The target is small nuclear ribonucleoprotein E.

Target sequence: MLQSVLLLCFSLSAVLQNLIFRYLQNRSRIQVWLYEQVNMRIEGCIIGFDEYMNLVLDDAEEIHSKTKSRKQLGRIMLKGDNITLLQSVSN

Starting nanobody, numbered sequentially along the chain: EVQLVESGGGLVQAGGSLRLSCAASGFTIGSASTYWYRQAPGKEREWVAAITRGGKTFYADSVKGRFTISRDNSKNTVYLQMNSLKPEDTAVYYCNVLRPLGPNDIPDYWGQGTQVTVSS

The two are predicted to dock like this:
């Protein structure tokens, strides 16, 4: 079952950073929605972050929404400027 | 060669204090974010604290208000000041650094750990 924790749309600041901290602490696998990317998202475990919302994801996968295909990406860094939504994939 | 060496662990009474050090060699510690983790016997490793390249600090709820992470760039070292220690803080403490060398090249480095034991 997917547990959703919706991002507050008005801030990239302390509220967003606390949410990322919770995901890091819980070792939660998350889905990340990117700006201008409506047909795919990135899934992975957060292992690092900074004050600019740049994230390091481990065991990351690219997920295409229509085909449901998954492409292994390994460990990647996502630029915070490209992130629109974070969603937990549940425990 | 990149190395992280933790030190400062030991045996301490409940309510006491310890300061852990994570000394880096082979890179500049201020160029990366540093994380403290701990692992108690029979438990999963858990995150404790972080300090970013910009110096912003974050703490797990279980240690907030008692632990302080800091960095001294002149000594290439990150510290974890642990106050008001409790028996449940007993664990091996590890420092961890992520070095983003490129968008797909982000090696992580771990020290061998330092034991902290808090007696009642």

All structures were computed, and each binding change reflects how a structure prediction model rated the interface rather than a measurement.

## Design 1: G54S

Binder G54, in CDR2, hydrogen-bonded to target E51 through its backbone. With serine there, predicted binding was essentially unchanged. S54 also bonded to E51, apparently replacing like with like, while binder W47 lost its packing against target F21. The starting design remained the running best.

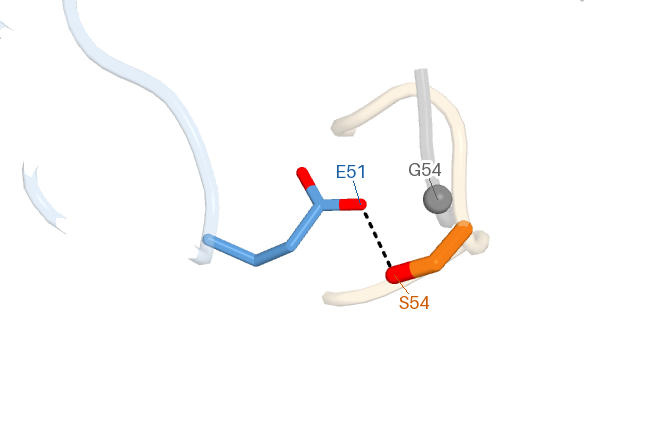
G54S beside target E51, with the old side chain in gray, the new one in orange and the target in blue. Dashes in these pictures mark polar contacts in a single prediction; only those that persist from model to model count as bonds in the text.

## Design 2: I106P

CDR3 residue I106 lay against target V56, R75, I76 and M77 and formed a backbone hydrogen bond to R75. Proline was predicted to diminish binding sharply, and no reliable pose emerged. It lacks an amide hydrogen and restricts the backbone, so it may have disrupted both the bond and the packing.

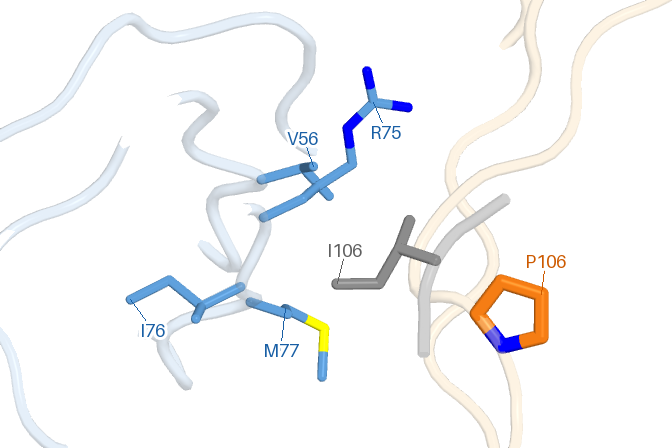
I106P with target V56, R75, I76 and M77.

## Design 3: F58V and Y59T

In CDR2, F58 contacted target Q17 and F49, while Y59 only grazed F21. The double mutant scored level with the running best and was not kept. V58 rested on target F21 and F49, and T59 made no lasting contact. Binder S33, A50 and D61 gained interactions while W47 left F21, so rearrangement may have offset the loss of the ring.

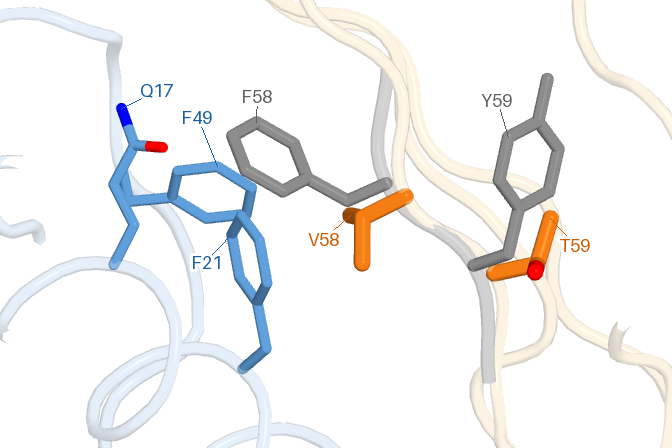
F58V and Y59T with target Q17, F21 and F49.

## Design 4: N104V

N104, in CDR3, brushed target R75 and I76. Computed binding held steady with valine, which was not retained. Its contacts were just as faint, suggesting that this side chain contributed little.

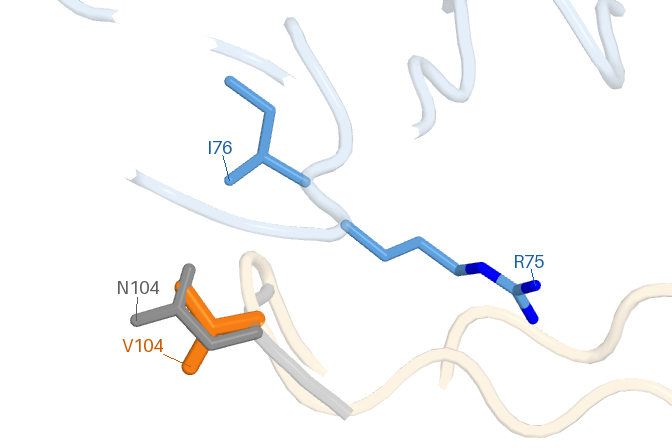
N104V with target R75 and I76.

## Design 5: Y59V

Binder Y59, at the fringe of target F21, was now mutated alone. The design scored about the same as the running best and was set aside. Valine also only skimmed F21, consistent with a peripheral position.

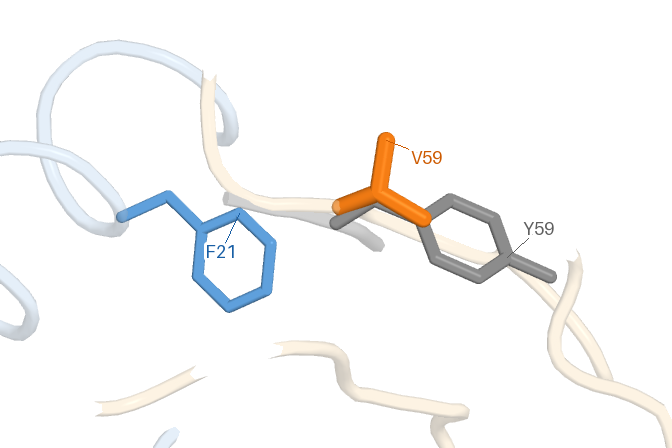
Y59V near target F21.

## Design 6: P100I

CDR3 residue P100 sat against target M77. Isoleucine was predicted to boost binding, and this design became the running best. I100 kept the M77 contact, and binder A50 gained packing on target F49. A longer hydrophobic side chain may have suited the methionine better, or removing proline may have relaxed the loop.

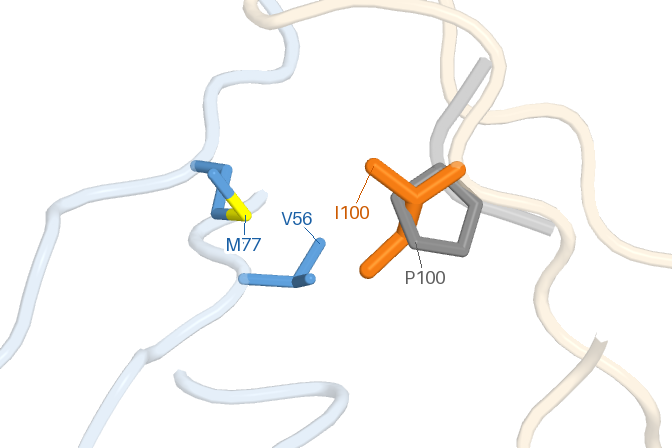
P100I with target V56 and M77.

## Design 7: A50V and K56N

Within CDR2, A50 touched target F49 and K56 lay along target E51. Computed binding went down, and both mutations were dropped. N56 hydrogen-bonded to E51, but V50 left F49 and scarcely reached F21. Despite gains elsewhere, binder Y35 lost its packing on F49, and W47 and T52 also lost interactions. Crowding by valine or loss of the lysine could have been responsible.

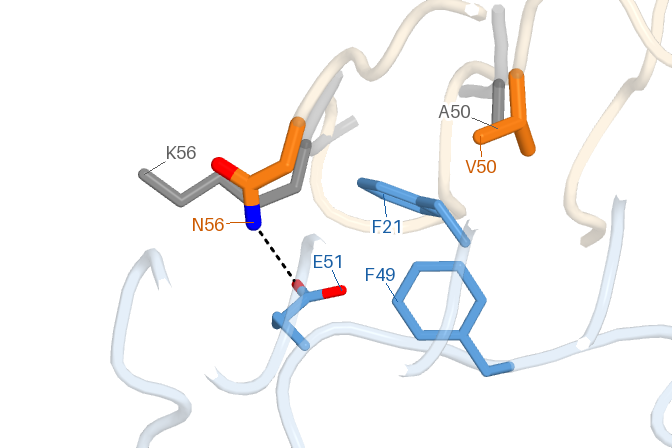
K56N and A50V with target F21, F49 and E51.

## Design 8: K56R

Binder K56, resting on target E51, was replaced by arginine. Predicted binding was weaker, so lysine stayed. R56 kept the positive charge and the same packing partner, leaving the decline unexplained by the contacts.

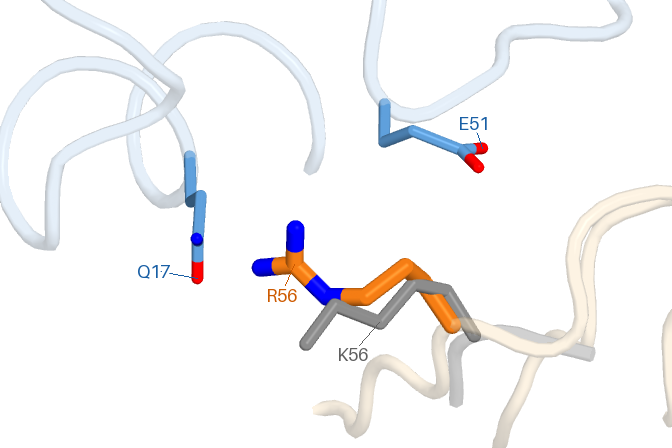
K56R with target Q17 and E51.

## Design 9: L98F

L98, in CDR3, packed against the target's strand residues I47 and V56. The phenylalanine design scored far below the running best and was discarded. F98 retained I47 but lost V56. New polar contacts formed elsewhere, while binder Y35, W47 and A50 each lost an interaction. The rigid ring probably fitted poorly and shifted the binder.

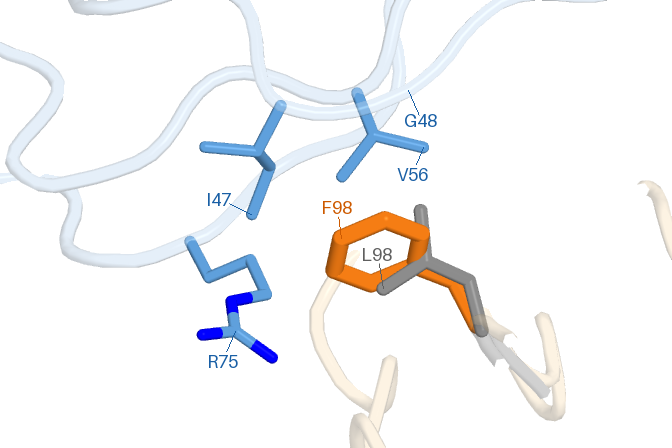
L98F with target I47, G48, V56 and R75.

## Design 10: I106W

Tryptophan replaced binder I106, which nestled among target V56, R75, I76 and M77. Computed binding fell steeply, and the model could not place the binder with confidence. The indole was probably too large. Together with design 2, this suggested a site with strict shape requirements, and isoleucine stayed.

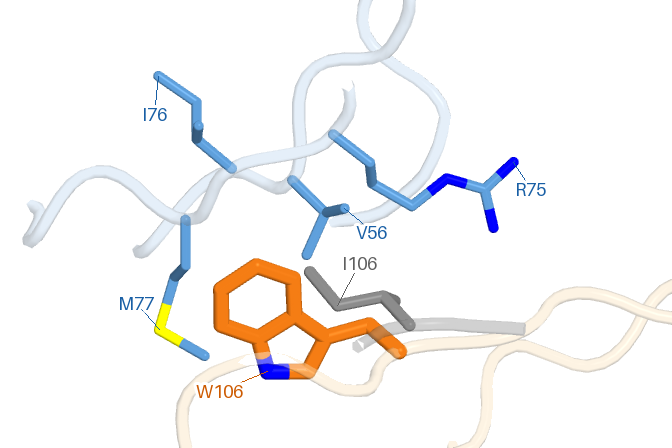
I106W with target V56, R75, I76 and M77.

## Design 11: Y35F

CDR1 residue Y35 covered target G48 and F49 and hydrogen-bonded to the F49 backbone. Removing its hydroxyl was predicted to diminish binding, so tyrosine was retained. F35 preserved the packing but not the bond. That bond likely mattered, since new contacts, including a salt bridge from binder R53 to target D50, did not compensate.

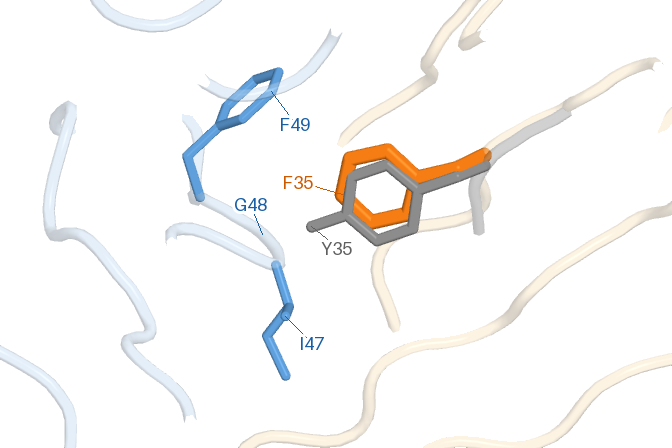
Y35F with target I47, G48 and F49.

## Design 12: P103W

In the running best, CDR3 residue P103 only lightly touched target R75, I76 and M77. With tryptophan, computed binding went up, and the mutation was carried forward. W103 packed on I76 and formed a backbone-to-backbone hydrogen bond with M77, as P103 had in the starting design. Framework R45 also gained a backbone bond to target R27. The large ring may have steadied the loop against the target strand.

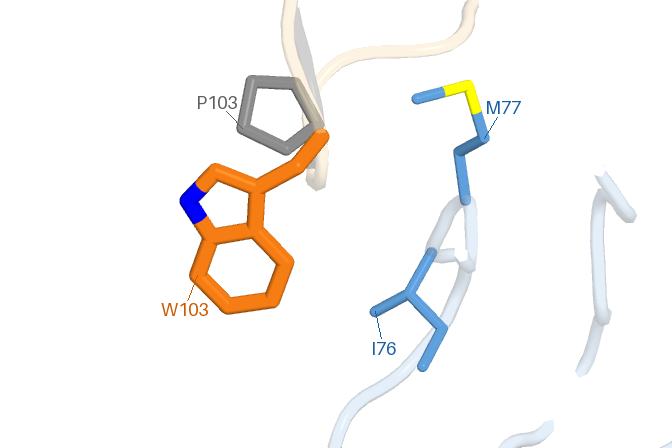
P103W with target I76 and M77.

## Design 13: L98M and I100L

In CDR3, L98 contacted target I47 and V56, and I100 contacted M77. The pair left predicted binding much as it was and was not adopted. M98 kept both partners and added G48, L100 stayed on M77, and binder D108 lost its packing on target R75. Flexible, nonaromatic hydrophobic side chains seemed to be tolerated, at least in combination.

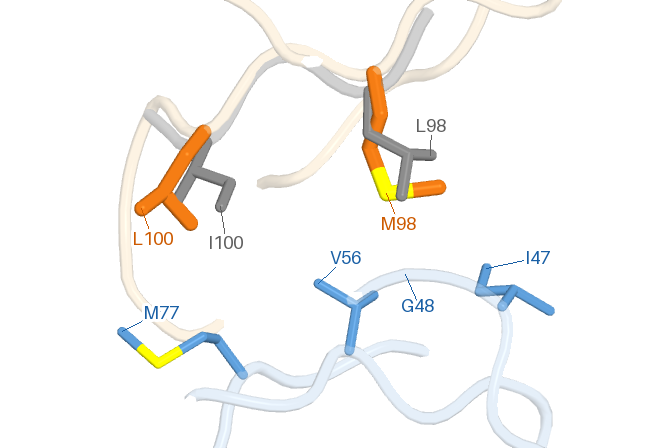
L98M and I100L with target I47, G48, V56 and M77.

## Design 14: I100R

Binder I100, lying on target M77, was changed to arginine. This design scored below the running best and was dropped. R100 still touched M77 and added a salt bridge to target D50. The cost of desolvating a charge beside a nonpolar residue may have outweighed that pairing.

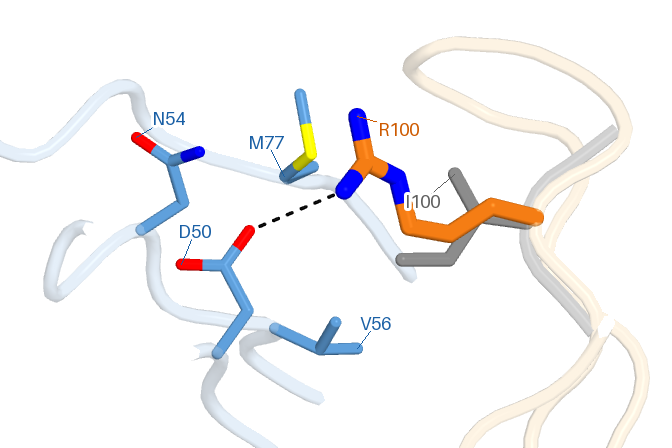
I100R with target D50, N54, V56 and M77.

## Design 15: F58D and W103P

Binder F58 now spanned target Q17, F21, F49 and E51, while W103 packed on I76 and bonded to the M77 backbone. Predicted binding was much weaker, with no dependable pose, and neither mutation was kept. Aspartate would put a negative charge near aromatic rings and acidic E51, while proline reversed the mutation from design 12. Earlier designs held a pose with P103, which cast suspicion on D58, although it was not tested alone.

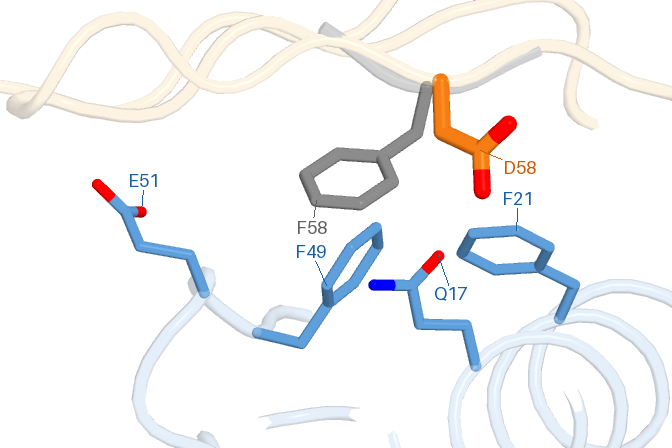
F58D, with the variant laid onto the earlier design's pose, beside target Q17, F21, F49 and E51.

## Design 16: T57P and D108S

T57, in CDR2, had no consistent target contact, whereas CDR3 residue D108 packed on target R75 and formed a salt bridge with it. Together the mutations were predicted to boost binding, giving a new running best. P57 remained off the target and S108 only brushed R75, so the contacts did not explain the gain. Proline may have stiffened CDR2, but neither mutation was isolated.

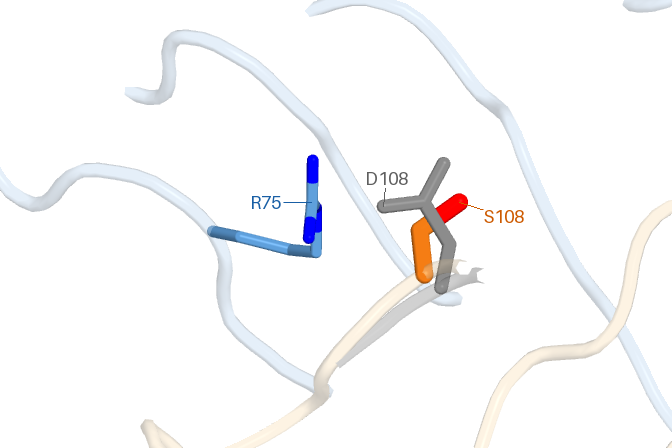
D108S beside target R75.

## The final design

Design 16 was the best overall, carrying T57P, P100I, P103W and D108S. Its predicted binding was far stronger than that of the starting design, with moderate confidence in the modelled interface.

Final sequence: EVQLVESGGGLVQAGGSLRLSCAASGFTIGSASTYWYRQAPGKEREWVAAITRGGKPFYADSVKGRFTISRDNSKNTVYLQMNSLKPEDTAVYYCNVLRILGWNDIPSYWGQGTQVTVSS

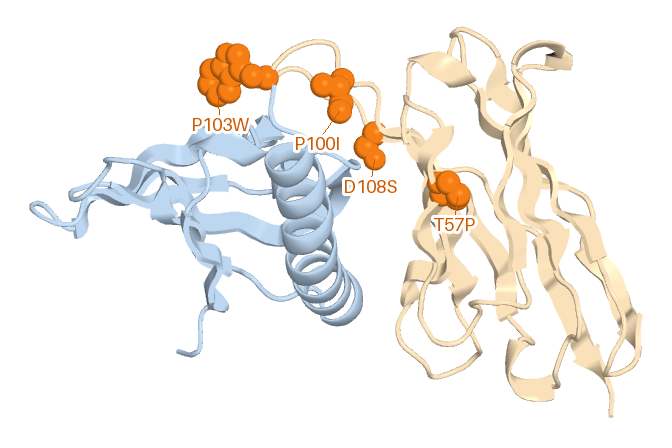
The final complex, with the target in pale blue, the binder in pale orange and the mutated side chains as orange spheres.

The predictions favored hydrophobic CDR3 side chains matched in shape to the target's strands: leucine or possibly methionine at 98 against I47 and V56, isoleucine or possibly leucine at 100 against M77, and tryptophan at 103 against I76. They favored isoleucine at 106, packing on V56 and R75 through M77, and backbone hydrogen bonds to R75 and M77.

Around target F49, they favored Y35 with its hydroxyl, alongside a small A50, aromatic W47 and a hydrophobic residue at 58. Binder T52 and K56 met target E51, and framework E44 and R45 engaged target R27, although of these only K56 was varied. Binder positions 54, 59 and 104 tolerated the substitutions tried, and the salt bridge from 108 appeared dispensable.

The predictions disfavored proline or tryptophan at binder position 106, phenylalanine at 98 or 35, arginine at 56 or 100, the A50V and K56N pair, and probably aspartate at 58.